Engineer: The target is a transcriptional regulator from Bacillales: MQNEQRTQLNVRLQKETLQKLDEIVEYYQENTKIGRIYKADVLADIIEKSYEVMKKQKSINARKF

The starting antibody Fv is: VH: QVQLVQSGAEVKKPGASVKVSCKASGYDSASRVLNWMRQAPGQGLEWMGWISLENGNTTYADKFQGRVTFTLDTSISTAYMELSRLRSDDTAVYYCARYNILQFNLQYWGQGTLVTVSS VL: DVVMTQSPLSLPVTLGQPASISCRSSQSLQLSKISSFLHWYLQKPGQSPQLLIYLGFLRYSGVPDRFSGSGSGTDFTLKISRVEAEDVGVYYCMQSKTNPLTFGQGTKLEIK

Modelled complex:
Amino acid sequence: MQNEQRTQLNVRLQKETLQKLDEIVEYYQENTKIGRIYKADVLADIIEKSYEVMKKQKSINARKF
Amino acid sequence: QVQLVQSGAEVKKPGASVKVSCKASGYDSASRVLNWMRQAPGQGLEWMGWISLENGNTTYADKFQGRVTFTLDTSISTAYMELSRLRSDDTAVYYCARYNILQFNLQYWGQGTLVTVSS
Amino acid sequence: DVVMTQSPLSLPVTLGQPASISCRSSQSLQLSKISSFLHWYLQKPGQSPQLLIYLGFLRYSGVPDRFSGSGSGTDFTLKISRVEAEDVGVYYCMQSKTNPLTFGQGTKLEIK
């Protein structure tokens, strides 16, 4: 078994927001020649990217040592 | 949607300094970090560091720490890279490029500035 | 530093034929299950580099769909399904996971 565990998140979002997620999934699917891209994978990707943006922006804003 | 226009070619002697300008036009809100790279003749690309266009904070590659300075003049949308104590192996084409913080890539590039260091 | 190793370094190709360029990194570039801190650039003769593929697989605006990127972890591939005359130049992979940003050695694509 992989060491990865998944936890369920239940949220309510506006219909338009969910439609945007579907559009992103389709865009990613059109850009890959390997495998099916699932909504959960895209959601995780969005979070990972946003977290990385946060870390890099903090580093950019920090004073040098 | 950002254009970067760099200053012209320079010929310098060893021990001198060079200051390359990079003037921006257009706008892209995700493109707020300016990077400097160089490419020696027949060689690959080498990263020199970056400067935040929002606050002027800099990060320099270890190799160039102490010899390179990045500055901004926001009144004329221009960034500068100054490299001091030049030596012959600093001969290269120097590029400015805007880092897209949302995509983590170098999206907009200047045309390059040839700096030749010769005795 | 993350070392980026490209192969081949010289790639002569007949017009209309496919081309494939490999890039390996000394460390994982994985951002997520589908994205990597890996980007591909084309430097046409006498020009500055231009972005082709970012995050391992996404085509940049205006890039033809004959260009595709794939791979994950430490192994990445750029493919051109049908080479055209305008594709001549040097191709670079670049990683943006850690400073310093590092590039592969370049792959010179030529029409034979």
């Amino acid at each position: 078994m992989q060491n990865e565990q998944r936890t369920q998140l239940n949220v309510r979002l506006q219909k338009e927001t969910l439609q945007k997620l579907d559009e992103i999934v389709e865009y990613y699917q059109e850009n890959t020649k390997i495998g099916r891209i699932y909504k959960a994978d895209v959601l995780a990707d969005i979070i990972e990217k946003s977290y990385e943006v946060m870390k890099k922006q903090k580093s950019i804003n920090a004073r040098k040592f | 949607q950002v254009q970067l226009v760099q200053s012209g070619a320079e010929v310098k002697k060893p021990g001198a300094s060079v200051k390359v300008s990079c003037k921006a036009s257009g706008y892209d809100s995700a493109s707020r970090v300016l990077n400097w790279m160089r490419q020696a003749p027949g060689q690959g690309l080498e990263w020199m560091g970056w400067i935040s266009l929002e606050n002027g904070n800099t990060t320099y590659a270890d190799k160039f720490q102490g010899r390179v300075t990045f500055t901004l003049d926001t009144s004329i949308s221009t960034a500068y890279m100054e490299l001091s104590r030049l030596r012959s192996d600093d001969t290269a084409v120097y590029y400015c490029a805007r880092y897209n913080i949302l995509q983590f890539n170098l999206q907009y590039w200047g045309q390059g500035t040839l700096v030749t260091v010769s005795s | 530093d993350v070392v980026m190793t490209q192969s081949p370094l010289s790639l002569p190709v007949t017009l209309g034929q496919p081309a494939s360029i490999s890039c390996r990194s000394s460390q994982s570039l994985q951002l997520s299950k589908i994205s990597s801190f890996l980007h591909w650039y084309l430097q046409k003769p006498g020009q500055s580099p231009q972005l082709l593929i970012y995050l391992g697989f996404l085509r940049y605006s205006g890039v033809p769909d004959r260009f595709s990127g794939s791979g994950s972890g430490t192994d990445f591939t750029l493919k051109i399904s049908r080479v055209e005359a305008e594709d001549v130049g040097v191709y670079y992979c670049m990683q943006s996971k850690t400073n310093p940003l590092t590039f592969g050695q370049g792959t010179k694509l030529e029409i034979k």

Analyst: All structures and effects on binding here are predicted by a model, not measured.

Engineer: What does LC L58N do?

Analyst: Numbering runs sequentially along each chain, with HC and LC marking the antibody's heavy and light chains; unmarked residues are the target's. LC Leu58, in CDR-L2, rests against Tyr27, Tyr28 and Asn31. With asparagine, predicted binding is sharply reduced. No reliable binding arrangement emerges, so the starting design may depend on leucine's packing here.

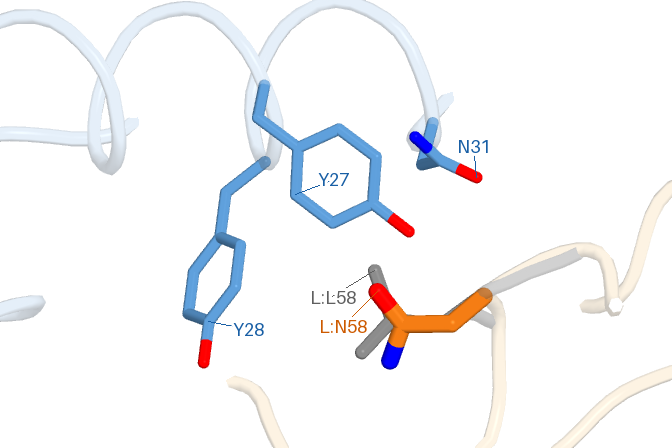
LC L58N is overlaid on the earlier pose near Tyr27, Tyr28 and Asn31, with the old side chain gray, the new orange and target residues blue. Throughout, dashed lines are the polar contacts of just the one model drawn; the text follows the consensus of the predictions, so the two can differ.

Engineer: And LC L31H, in CDR-L1?

Analyst: LC Leu31 lies against Glu48 and Lys49. Histidine is strongly disfavored by the calculation. The antibody's placement becomes uncertain, perhaps because a polar ring fits poorly against those side chains' carbon stretches.

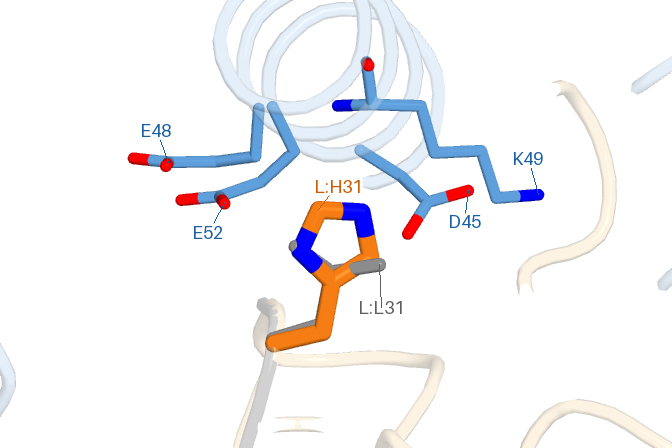
LC L31H is shown with Asp45, Glu48, Lys49 and Glu52.

Engineer: What about LC L58R?

Analyst: This again replaces the leucine touching Tyr27, Tyr28 and Asn31, and predicted binding is greatly reduced. The complex cannot be modelled with confidence; a long, charged side chain probably substitutes badly for that packing.

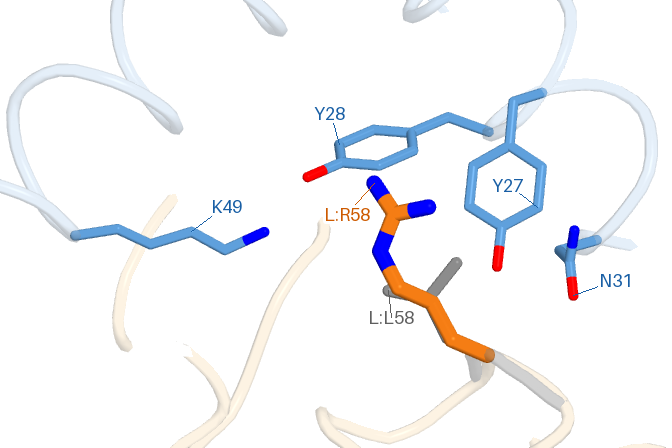
LC L58R is overlaid on the earlier pose beside Tyr27, Tyr28, Asn31 and Lys49.

Engineer: How does HC L102Y fare?

Analyst: HC Leu102, in CDR-H3, contacts Val53 on a target helix. Predicted binding is improved, making this the current lead. Tyrosine keeps that contact and may cover the valine better with its broad ring, although HC Phe104 loses touch with Lys56.

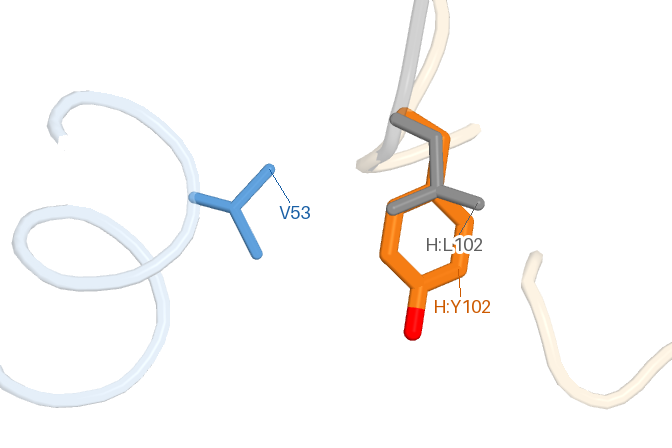
HC L102Y is shown with Val53.

Engineer: What happens with LC S32R?

Analyst: LC Ser32 hydrogen-bonds to Asp45 and sits against both it and Glu48. The calculation disfavors the mutation. Arginine forms a salt bridge with Glu48 but gives up Asp45, apparently a poor trade even though LC Ser35 gains a backbone hydrogen bond to that aspartate.

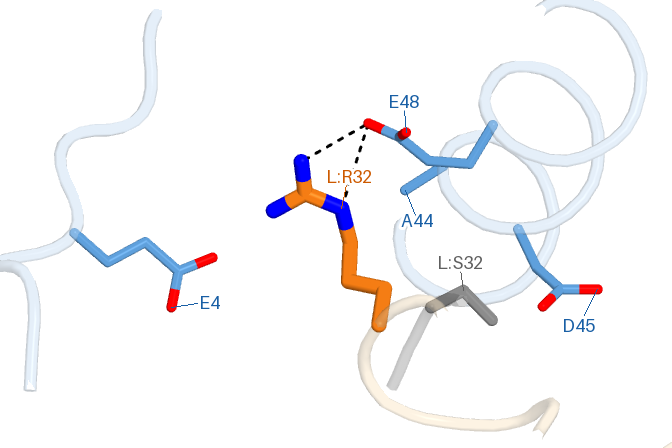
LC S32R appears with Glu4, Ala44, Asp45 and Glu48.

Engineer: And HC N57D?

Analyst: HC Asn57, in CDR-H2, hydrogen-bonds to the backbone of Ile60 and Ala62. Predicted binding is reduced by a wide margin. Aspartate makes no lasting contact, and contacts shift elsewhere in both chains. The likely cause is that it cannot donate hydrogen bonds to backbone carbonyls as the amide can.

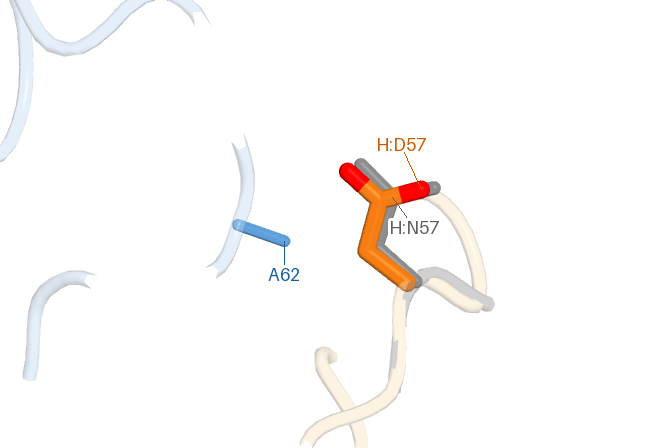
HC N57D appears near Ala62, with the old binder overlaid on the new pose.

Engineer: What does LC Q30R do?

Analyst: LC Gln30 has no consistent contact with the target. Arginine is favored by the calculation and joins HC L102Y in the current lead. It has no stable partner either, but LC Ile34 now reaches Ile37. A loop adjustment or longer-range attraction to the acidic helix might contribute.

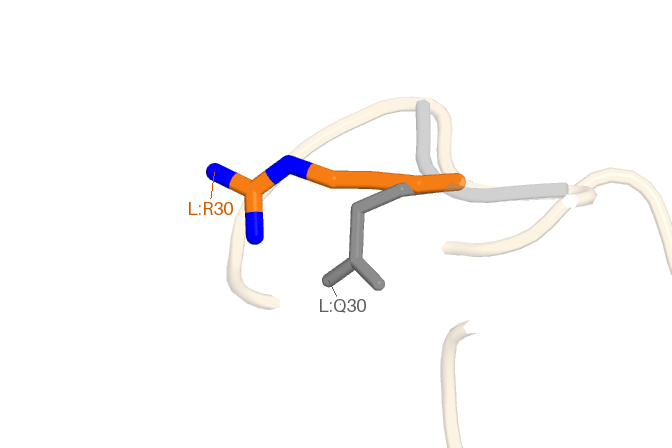
LC Q30R is shown with no target residue close enough to draw.

Engineer: What about LC L58N on this background?

Analyst: Here LC Leu58 rests only against Tyr27. Predicted binding is essentially unchanged, so the current lead stays. Asparagine just grazes Tyr27, and LC Ile34 loses Ile37. The leucine has fewer partners than at the start, which may explain why replacing it is now tolerated.

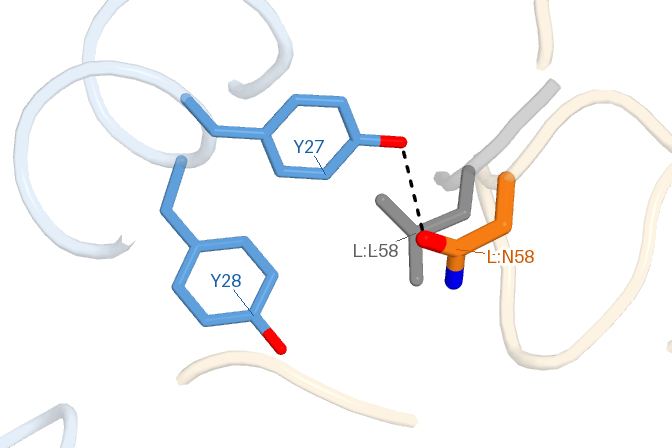
LC L58N is shown with Tyr27 and Tyr28.

Engineer: And HC G56A?

Analyst: HC Gly56 makes no persistent target contact. The calculation has no clear preference, and glycine stays. Alanine adds no contact, while the one between LC Ile34 and Ile37 disappears again, suggesting that it matters little.

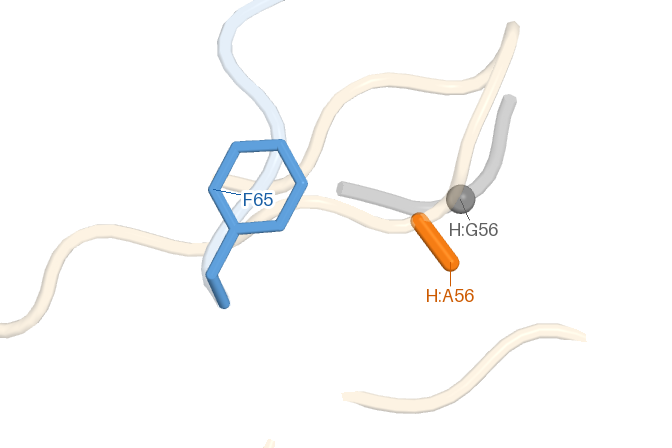
HC G56A appears with Phe65.

Engineer: How does HC I101L compare?

Analyst: HC Ile101 leans on Gln57. Predicted binding stays about level, and the mutation is not kept. Leucine touches Val53 and Lys56 as well as Gln57, so more contacts need not mean a better prediction.

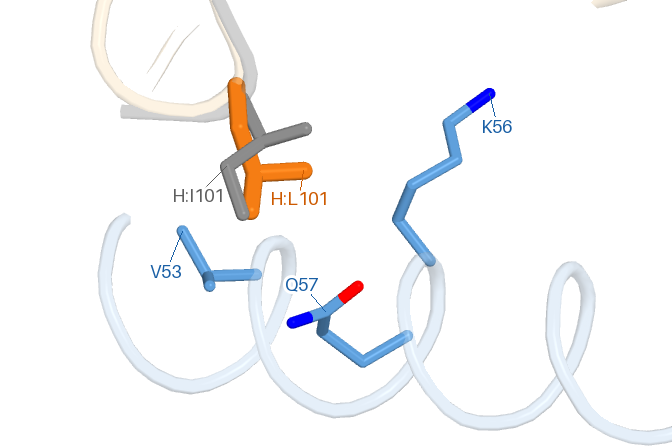
HC I101L is shown with Val53, Lys56 and Gln57.

Engineer: What comes of LC L55N?

Analyst: LC Leu55 only brushes Lys49. This design is neither favored nor disfavored, leaving the current lead in place. Asparagine is similarly peripheral. Elsewhere, LC Phe57 trades Tyr28 and Asn31 for the target's Ile34, among other shifts that may balance out.

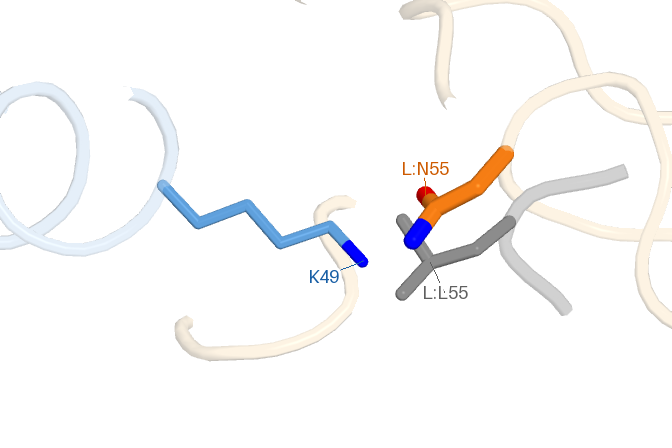
LC L55N appears beside Lys49.

Engineer: And the pair LC L58N/N99D?

Analyst: LC Leu58 contacts Tyr27, while LC Asn99, in CDR-L3, has no regular target partner. Together the mutations improve predicted binding, and both enter the current lead. LC Asn58 hydrogen-bonds to Tyr27; LC Asp99 makes no stable contact. Since LC L58N alone was neutral on the same background, the aspartate seems to help indirectly, though whether it needs the asparagine is unknown.

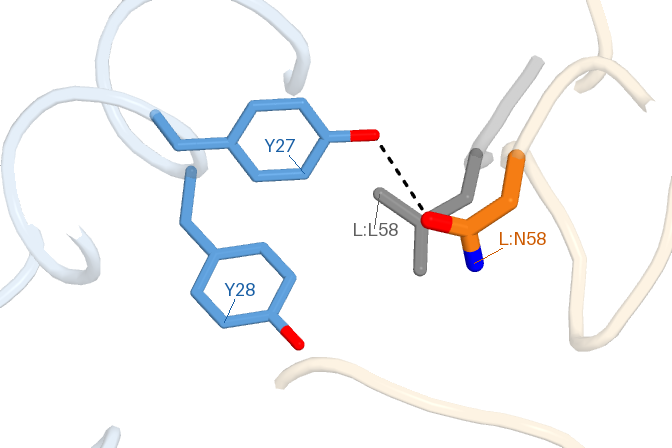
LC L58N, from the pair, is shown with Tyr27 and Tyr28.

Engineer: What does HC R32P do?

Analyst: HC Arg32, in CDR-H1, does not consistently engage the target. Predicted binding is about the same, so arginine remains. Proline skims Ile60 and HC Ile101 picks up Lys56, apparently too little to matter.

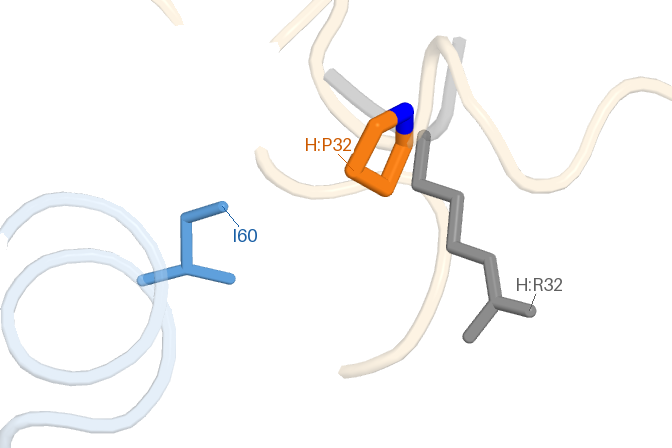
HC R32P appears with Ile60.

Engineer: What about HC Y99F?

Analyst: HC Tyr99 lies against Lys56. The calculation rates the two designs alike, and tyrosine is retained. Phenylalanine preserves the contact, suggesting that the ring matters more than the hydroxyl.

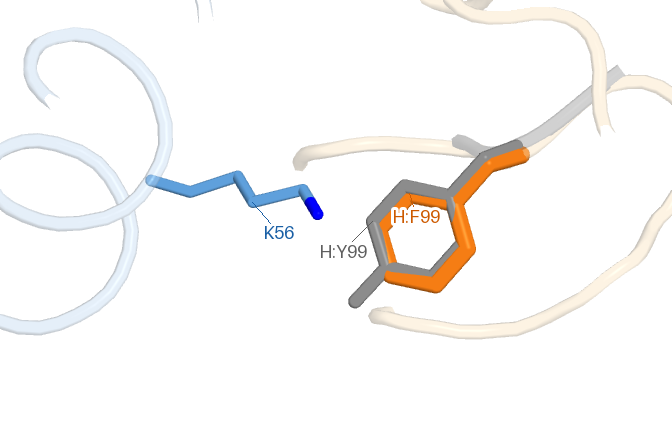
HC Y99F is shown with Lys56.

Engineer: How does HC V33I/LC L31N fare?

Analyst: HC Val33 touches Ile60, and LC Leu31 touches Glu48 and Lys49. The pair reduces predicted binding. Isoleucine adds contact with Lys56, asparagine swaps leucine's packing for a hydrogen bond to Asp45, and LC Ser35 loses its bond to Lys49. Losing the leucine is a plausible cause, given LC L31H, but neither mutation is tested alone.

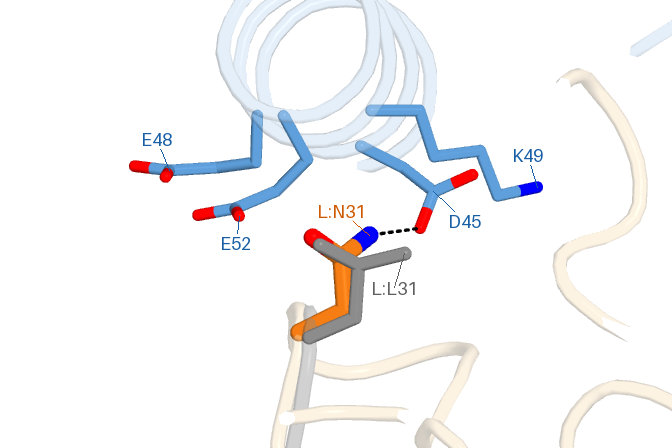
LC L31N appears with Asp45, Glu48, Lys49 and Glu52.

Engineer: And HC S52M?

Analyst: HC Ser52 scarcely reaches Ile60. Predicted binding is effectively unchanged, so serine stays. Methionine settles against Ile60, perhaps redundantly, since HC Val33 and HC Trp50 already cover it.

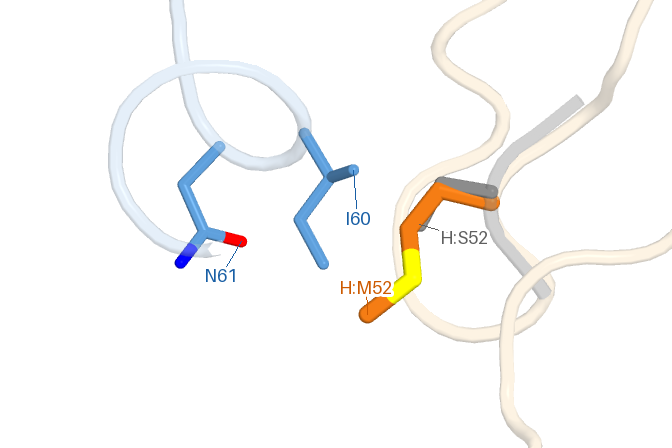
HC S52M is shown with Ile60 and Asn61.

Engineer: What happens with LC K33R/F37Y?

Analyst: LC Lys33 forms a salt bridge with Asp41 and hydrogen-bonds to the Arg36 backbone; LC Phe37 rests on Glu52. The calculation finds little difference, and the pair is not adopted. Arginine keeps both interactions and adds packing and a backbone hydrogen bond at the target's Ile34. Tyrosine hardly meets Glu52, and HC Trp50 loses Ile60, so gains and losses may cancel.

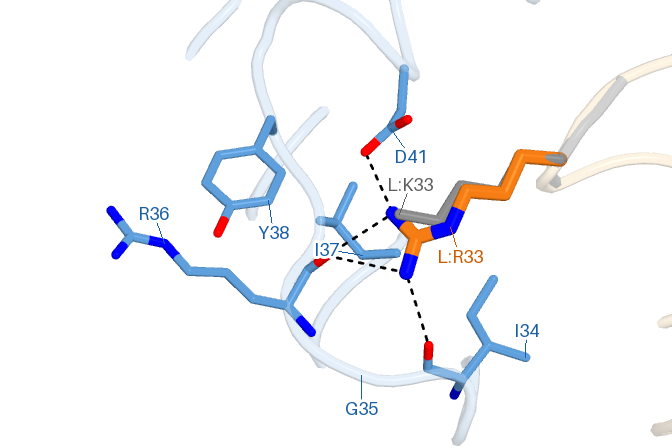
LC K33R appears with the target's Ile34, Gly35, Arg36, Ile37, Tyr38 and Asp41.

Engineer: Which design comes out best overall?

Analyst: The one carrying HC L102Y and LC Q30R/L58N/N99D, whose predicted binding is greatly improved over the start, with a confidently modelled interface: VH: QVQLVQSGAEVKKPGASVKVSCKASGYDSASRVLNWMRQAPGQGLEWMGWISLENGNTTYADKFQGRVTFTLDTSISTAYMELSRLRSDDTAVYYCARYNIYQFNLQYWGQGTLVTVSS VL: DVVMTQSPLSLPVTLGQPASISCRSSQSLRLSKISSFLHWYLQKPGQSPQLLIYLGFNRYSGVPDRFSGSGSGTDFTLKISRVEAEDVGVYYCMQSKTDPLTFGQGTKLEIK

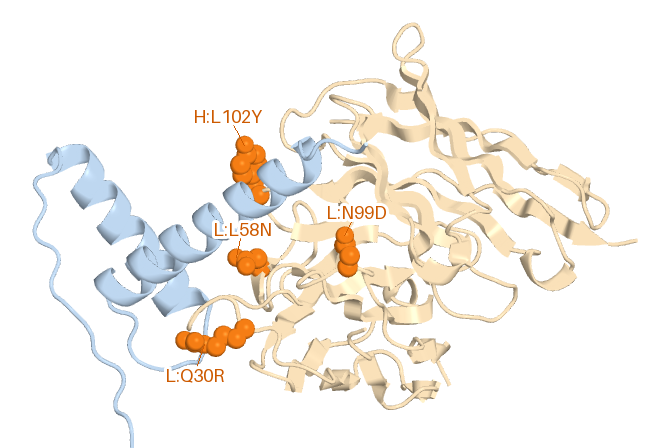
The whole final complex shows the target in pale blue, the binder in pale orange and side chains that differ from the start as orange spheres.

Engineer: What does this target want from a binder?

Analyst: Along the helix bearing Asp41 and Asp45, the predictions favor a positive charge at LC 33 and small hydrogen-bonding side chains, LC Ser32 and LC Ser35. Beside them, LC Leu31 supplies nonpolar packing against Glu48 and Lys49, as LC Ile34 does against Tyr28 and Val42.

Farther along, they favor aromatic rings at HC 99, 102 and 104 around Val53 and Lys56, nonpolar cover for Ile60, and a hydrogen-bond donor at HC 57 for the nearby backbone. Across the site, LC Phe57 covers Tyr28 and LC Asn58 bonds to Tyr27, while LC Arg30 and LC Asp99 appear to help indirectly.

The predictions argue against aspartate at HC 57, arginine at LC 32 and, probably, polar replacements at LC 31. LC 58 depends on context: leucine is strongly preferred at the start, while asparagine is tolerated later and favored only alongside LC Asp99.